Engineer: The target is the bacterial killer suppression protein HigA: MEISYKNRKLEKQLTDPKEMAKAFEQLARKVNQRLKDLTDADTLAIMRTIPAAKCHELTGNRKGELAVDVSGNYRMIFEPNHDPKPKKDDGSLNWEQVTKIQINEIEDYH

The starting minibinder is: QPIDIFDVLIFVYAAIYIYEENPGLDVDEVMAMLIELEDGEDFSEDFLRVARRIFEEMLRERRRRQ

Backbone model:
């Protein structure tokens, strides 16, 4: 998919191998692998074929965002970068039509 | 399988940070520590060979500037 970033700090951390290693240390290659999975997926629907990613939509106050696992303690948060967002007839997100995403954060969640 | 240089550089920069924290360790010791810290990763021989070469080159460049 086409990847954009919420801010310049995050873009630098996710596009420069030196900054990625500094920010994420021993997790950096796992962060990069997940980013490659998102980049190589033609649509968001492909992420369902990657069990380790545990790709899912968030709920409540984070509705409209999605998460993928990086490790047991870390996840990458992103959203569809479409206007309007692609929806099925029932109003749910159409994962087969998501081709652009914005990465919002990598977060620690114990 | 082709070597992803971006992935190699991530590994090498992590190795440099371990080396800076532990200056008494040699290249082999630093690489062994990083491999252990990346638990569950399966490293190809070709990946480790390329990573080692770049790591040694970066350390050599670093010493020349000091």

Analyst: All structures and binding outcomes here are predictions, with no measurements behind them.

Engineer: Would the binder mutations F6W+Y17Q be a gain or a loss for binding?

Analyst: A large predicted loss, so the starting design remains the parent. In its first helix, F6 nestles among the target's T15, D16, P17, M20 and N32, while Y17 lies against A21 and K22. The mutant cannot be placed reliably. Tryptophan may be too bulky, though either mutation could be responsible.

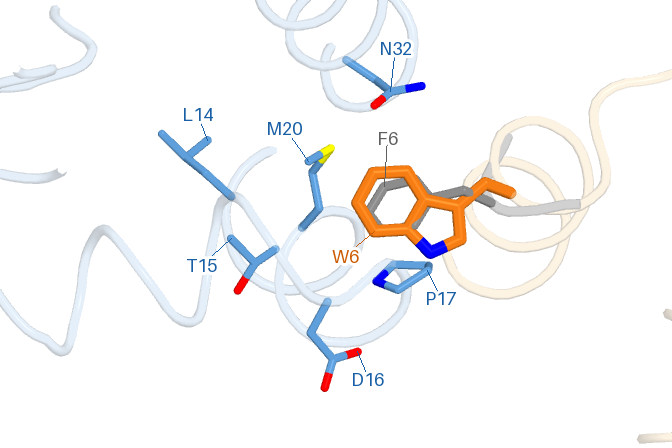
F6W, with the old side chain in gray, the new in orange, and target residues including P17, M20 and N32 in blue. These views use one predicted model apiece and draw its polar contacts as dashes; the text follows the consensus of the predictions, so the two can differ.

Engineer: If the parent acquires I10H+Y17E+F43K, which way does binding move?

Analyst: Sharply downward, in the prediction, with no dependable bound arrangement. The parent's I10 touches target P17, M20, A28, R29 and N32, and its loop residue F43 leans on R29. Histidine plausibly disrupts nonpolar packing, while lysine would bring positive charge toward that arginine.

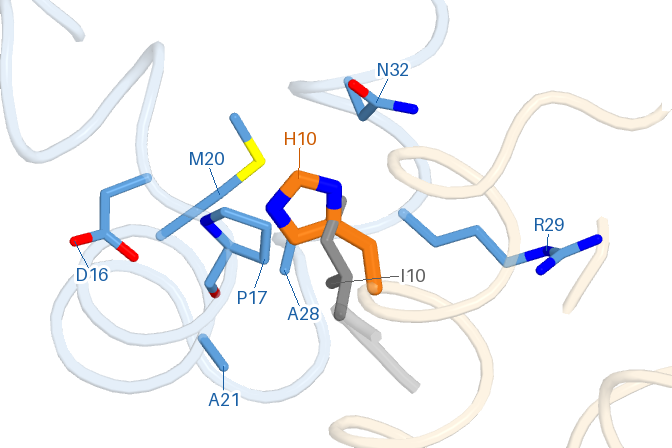
I10H amid target P17, M20, A28, R29 and N32.

Engineer: What does A14I+L37H+F43Y do to the strength of the complex?

Analyst: Nothing notable is predicted, and the parent stays. The binder's I14 reaches target A21, E25 and Q26, where alanine only grazes A21. Its H37 and Y43 form hydrogen bonds to Q26 and R29 respectively. However, binder E38 loses its salt bridge to R29, which may cancel those gains.

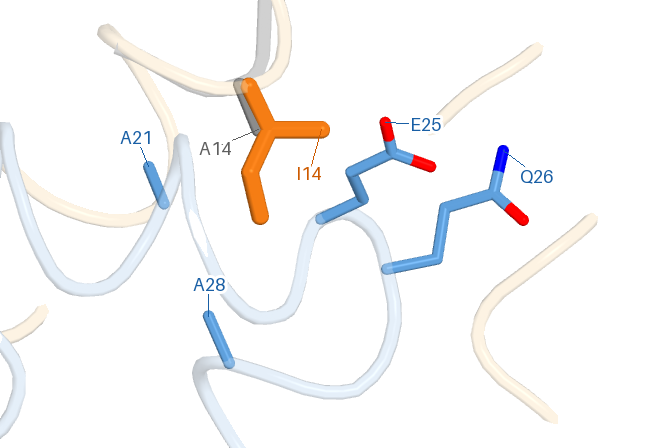
A14I beside target A21, E25 and Q26.

Engineer: Is F6Y+L37I a gain or a loss?

Analyst: A heavy computed loss, leaving no trustworthy pose. The parent's L37, in helix 2, hardly meets target Q26, so suspicion falls on position 6. Tyrosine's hydroxyl may fit poorly where phenylalanine sits snugly.

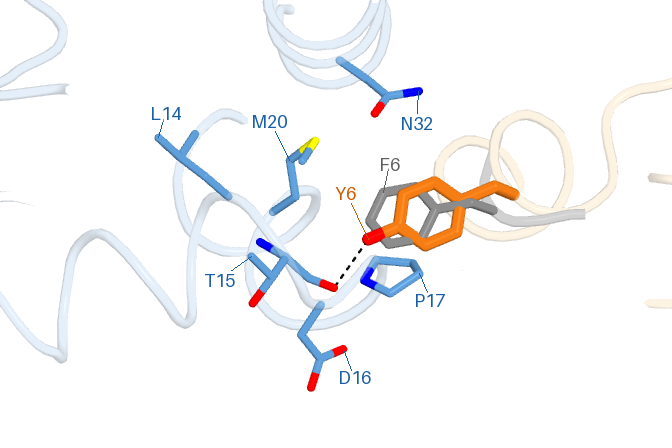
F6Y near target T15, P17, M20 and N32.

Engineer: Suppose the parent takes on Y17M+E38Y. Where does binding go?

Analyst: Upward, as modelled, and this becomes the parent. Binder M17 keeps tyrosine's contacts with target A21 and K22. In helix 2, Y38 trades a salt bridge with target R29 for packing against Q26 and R29. Binder L37 and E41 also gain packing, while D7 and I10 lose some. Covering Q26 may help, but neither mutation is tested alone.

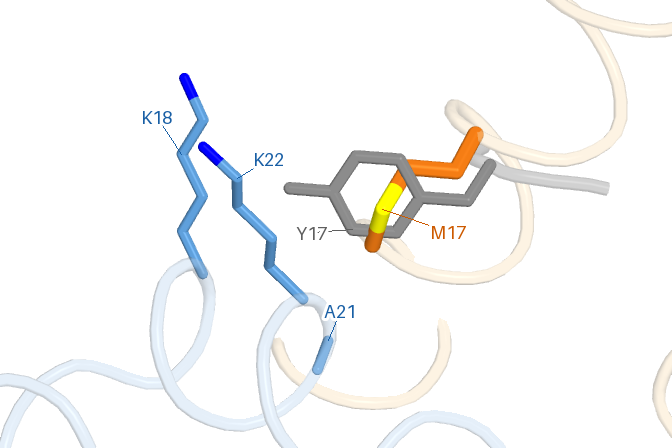
Y17M alongside target K18, A21 and K22.

Engineer: How does I10V+Y38L affect the strength of the complex?

Analyst: It is predicted to weaken it. The binder's shorter V10 keeps target P17 and M20 and picks up A28, but lets go of N32. Its L38 holds Q26 without reaching R29, and its L37 slips off Q26. Two smaller side chains may leave the interface underfilled.

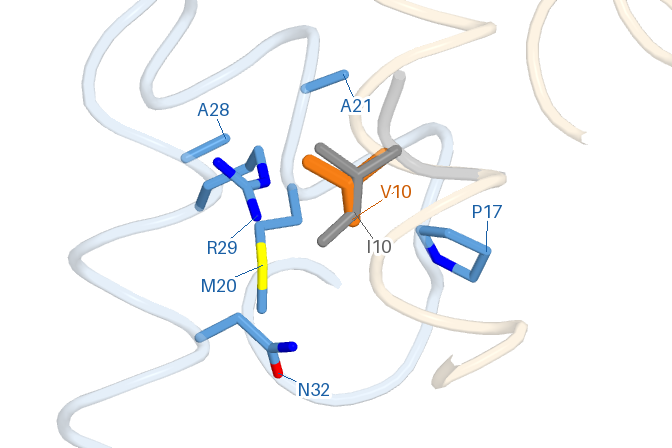
I10V facing target P17, M20, A28 and N32.

Engineer: Would F6I+E41R help or hurt binding?

Analyst: Hurt, by the prediction. Binder I6 merely brushes target P17 and N32, giving up the ring's broad contact. In the binder's loop, E41 pairs with target R29, whereas R41 finds no lasting partner. New contacts from binder D4 and I10 apparently cannot compensate.

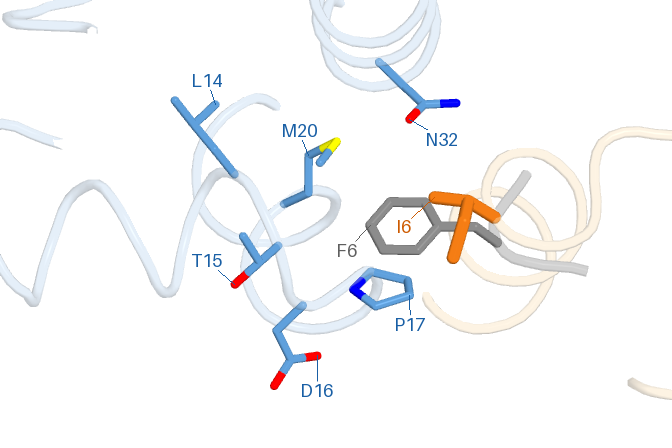
F6I with target P17, M20 and N32.

Engineer: If the parent picks up F6N+I10Y+F47E, which direction does binding take?

Analyst: A steep fall is expected, and no convincing complex emerges. Binder F6 and I10 both cover target P17 and M20, and a small polar residue next to a bulky one probably fits that patch badly. F47, in binder helix 3, only skims target R29, though glutamate there might disturb the fold.

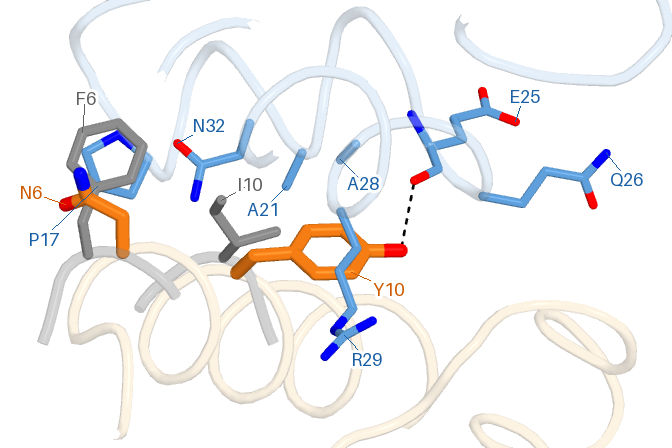
I10Y and F6N with target P17, A28, R29 and N32.

Engineer: What does Y13L+Y38D+E41Y do to the complex?

Analyst: It greatly weakens predicted binding, and the mutant's placement is uncertain. The binder gives up the Y13 ring against target P17 and K18, the Y38 ring against Q26 and R29, and the E41 charge that pairs with R29. Any of these could matter.

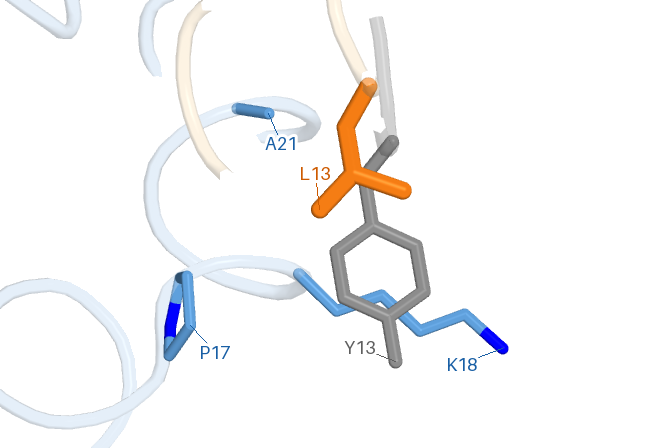
Y13L next to target P17, K18 and A21.

Engineer: Would A14Q+Y38L be a gain or a loss?

Analyst: A predicted gain, making this the new parent. In binder helix 1, Q14 hydrogen-bonds to the backbone of target E25, which alanine's side chain cannot do. Binder L38 retains Q26 but not R29, E41 loses its packing on R29, and I10 regains A28 and R29. Since Y38L also appears in a losing mutant, glutamine is the likelier contributor, though that is an inference.

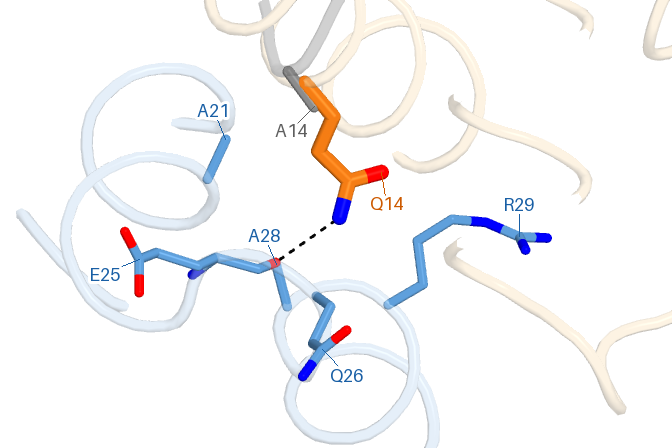
A14Q near target A21, E25 and Q26.

Engineer: With Q14Y+E41N added, where would binding move?

Analyst: Downward, the prediction says. Binder Y14 rests against target E25 and Q26 but lacks the backbone hydrogen bond. Binder N41 offers R29 a neutral hydrogen bond in place of a salt bridge, probably a poorer match for arginine. The binder's I10 and M17 also lose some packing.

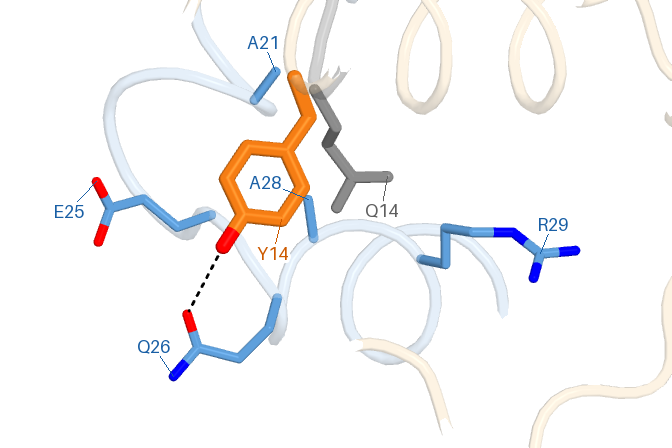
Q14Y beside target E25, Q26 and R29.

Engineer: What does I18V+D42E+F55L do to binding strength?

Analyst: It strengthens modelled binding, and all three mutations carry forward. The contacts explain little. Binder positions 18, in helix 1, and 55, in helix 3, have no consistent target contact before or after. The loop's E42 just grazes target R29, and binder M17 now reaches E25. The helices may settle a little differently.

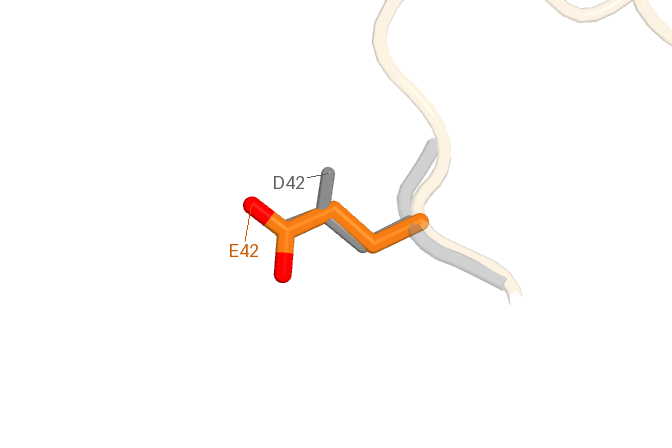
D42E, with no target residue close enough to be drawn.

Engineer: Does binding gain or lose from I10V+E41Q?

Analyst: It is expected to lose. Binder V10 keeps only target P17 and M20, dropping A28, R29 and N32. Binder Q41 bonds to the backbone of Q26 instead of pairing with R29. Hydrogen bonds appear elsewhere too, but seemingly do not replace isoleucine's reach and glutamate's charge.

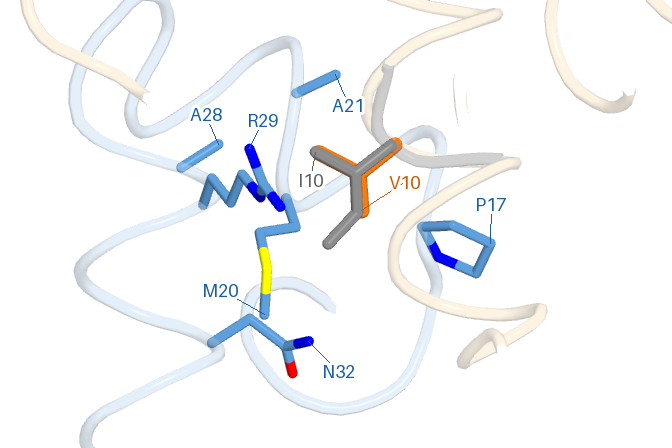
I10V among target P17, M20, A28, R29 and N32.

Engineer: Imagine the parent with I10Q+Y13Q. Which way does binding go?

Analyst: Far downward, as computed, with no reliable docking. The parent's I10 and Y13 lie about a helical turn apart, both touching target P17. Polar glutamines are probably poor cover for that nonpolar proline ring.

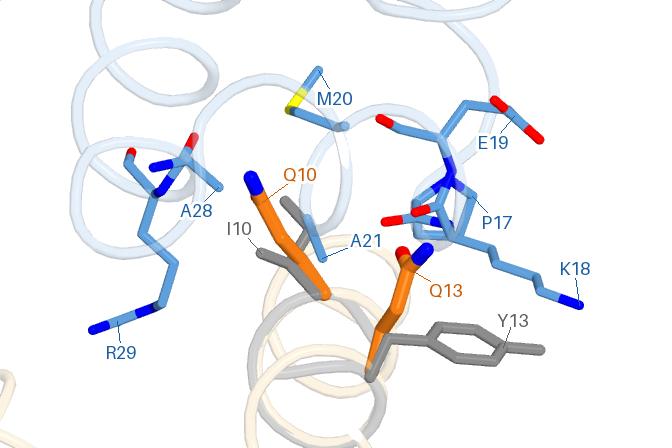
I10Q and Y13Q, overlaid on the parent's pose, with target P17, K18, M20 and R29.

Engineer: How does the complex fare with D7Q+L9V?

Analyst: It is predicted to be much weaker. In binder helix 1, Q7 packs and forms hydrogen bonds with target R29 and N32, but aspartate's salt bridge to R29 is gone. Binder V9 still touches P17, as leucine does, while F6 loses target D16 and Y13 loses P17. The missing charge or the looser packing could outweigh the added bonds.

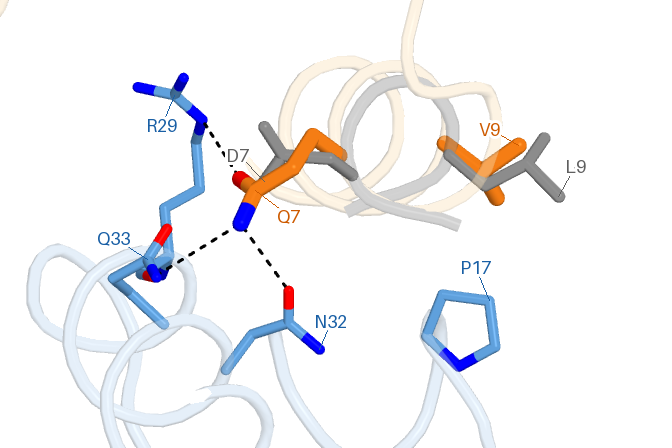
D7Q and L9V with target P17, R29, N32 and Q33.

Engineer: Is Y13Q+E42Q a gain or a loss?

Analyst: A computed loss. Binder Q13 stays against target K18 but leaves P17, and Q42 gives up a faint contact with R29. This again suggests that covering the proline matters, although the loop also loses a negative charge.

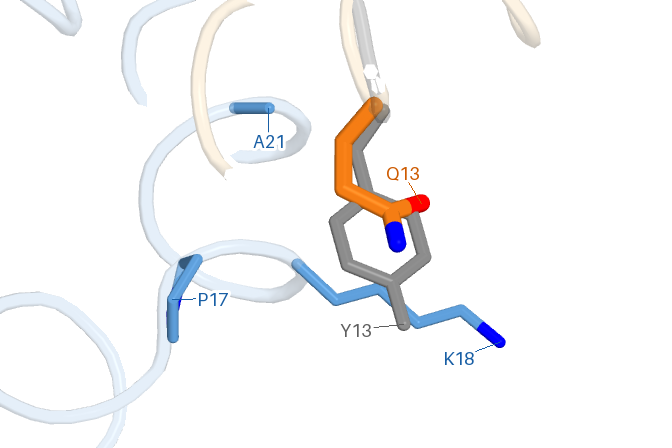
Y13Q by target P17, K18 and A21.

Engineer: If the parent acquires Y13F+Q14M+M17V, where does binding head?

Analyst: Downward, in the prediction. Binder F13 preserves the contacts with target P17 and K18, so the other mutations look more suspect. The binder's M14 touches Q26 but cannot keep the hydrogen bond to E25, and its short V17 no longer holds A21, K22 or E25.

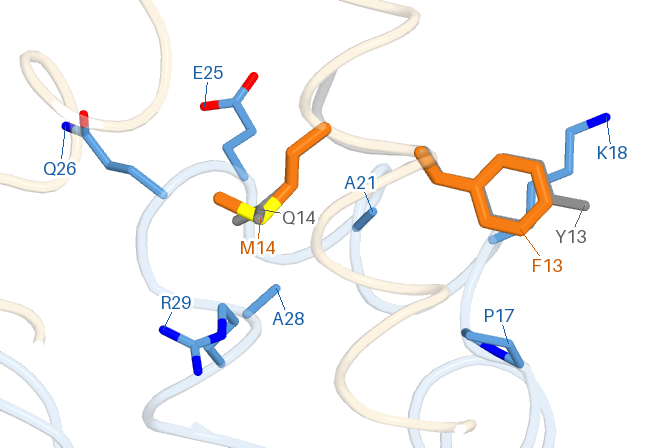
Q14M and Y13F with target P17, K18, E25 and Q26.

Engineer: What does D7E+E41R do to the strength of the complex?

Analyst: It weakens it severely, as modelled. Binder E7 maintains the salt bridge to target R29, but R41 puts a positive charge close to that arginine, where glutamate attracts it. Binder I10 also loses A28 and R29. Repulsion is a plausible cause, and both mutants carrying E41R fare worse than their parents.

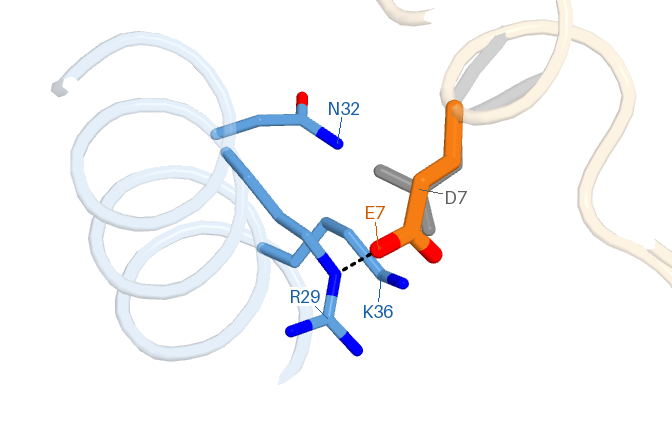
D7E near target R29, N32 and K36.

Engineer: Would D4N+Q14M be a gain or a loss?

Analyst: A predicted loss. In the binder's opening loop, D4 forms a salt bridge with target K36, which neutral N4 scarcely contacts. Binder M14 lies against Q26 and R29 without the bond to the E25 backbone, and I10 loses R29. The added packing seems insufficient to repay those losses.

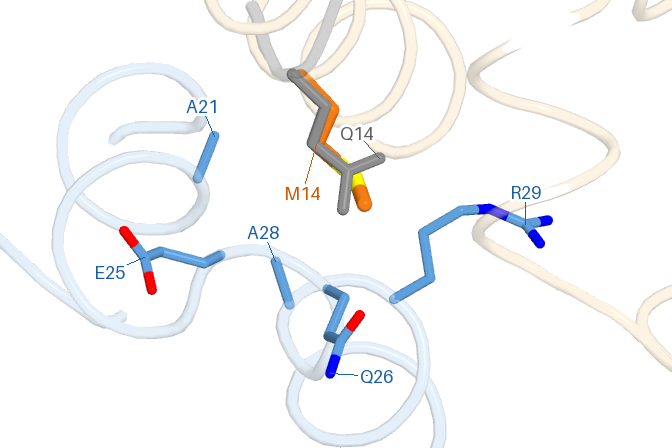
Q14M alongside target E25, Q26 and R29.

Engineer: Which design comes out best overall?

Analyst: The one carrying A14Q+Y17M+I18V+E38L+D42E+F55L relative to the start. It is predicted to bind far better, with a confidently modelled interface. Its sequence is: QPIDIFDVLIFVYQAIMVYEENPGLDVDEVMAMLIELLDGEEFSEDFLRVARRILEEMLRERRRRQ

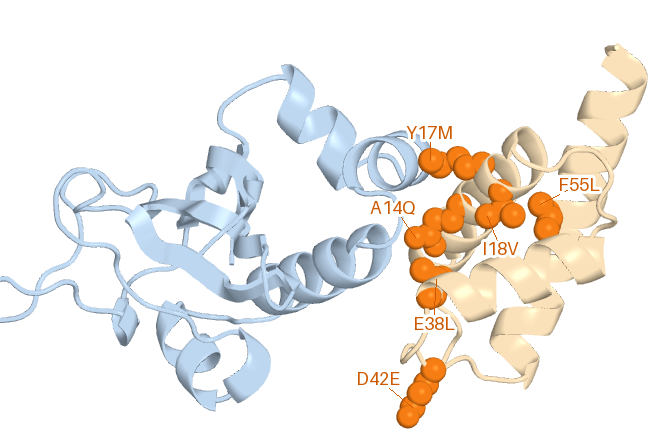
The whole final complex, with the target in pale blue, the binder in pale orange, and side chains that differ from the start as orange spheres.

Engineer: What does this target want from a binder?

Analyst: The predictions favor a nonpolar face on helix 1 over the target's P17 and M20: phenylalanine at binder position 6, leucine at 9, isoleucine at 10 and an aromatic ring at 13. They also favor acidic partners for the target's basic residues, with binder D7 and E41 meeting R29 and binder D4 meeting K36.

Around that core, the favored design has glutamine at 14 for the target's E25 backbone, methionine at 17 along A21, K22 and E25, leucine at 38 against Q26, and phenylalanine at 43 against R29.

The predictions argue against resizing binder positions 6 and 10 or making them polar, removing the ring at 13, neutralizing the salt-bridging acids, and placing positive charge near target R29. Because every mutant combines changes, each of these preferences remains an inference.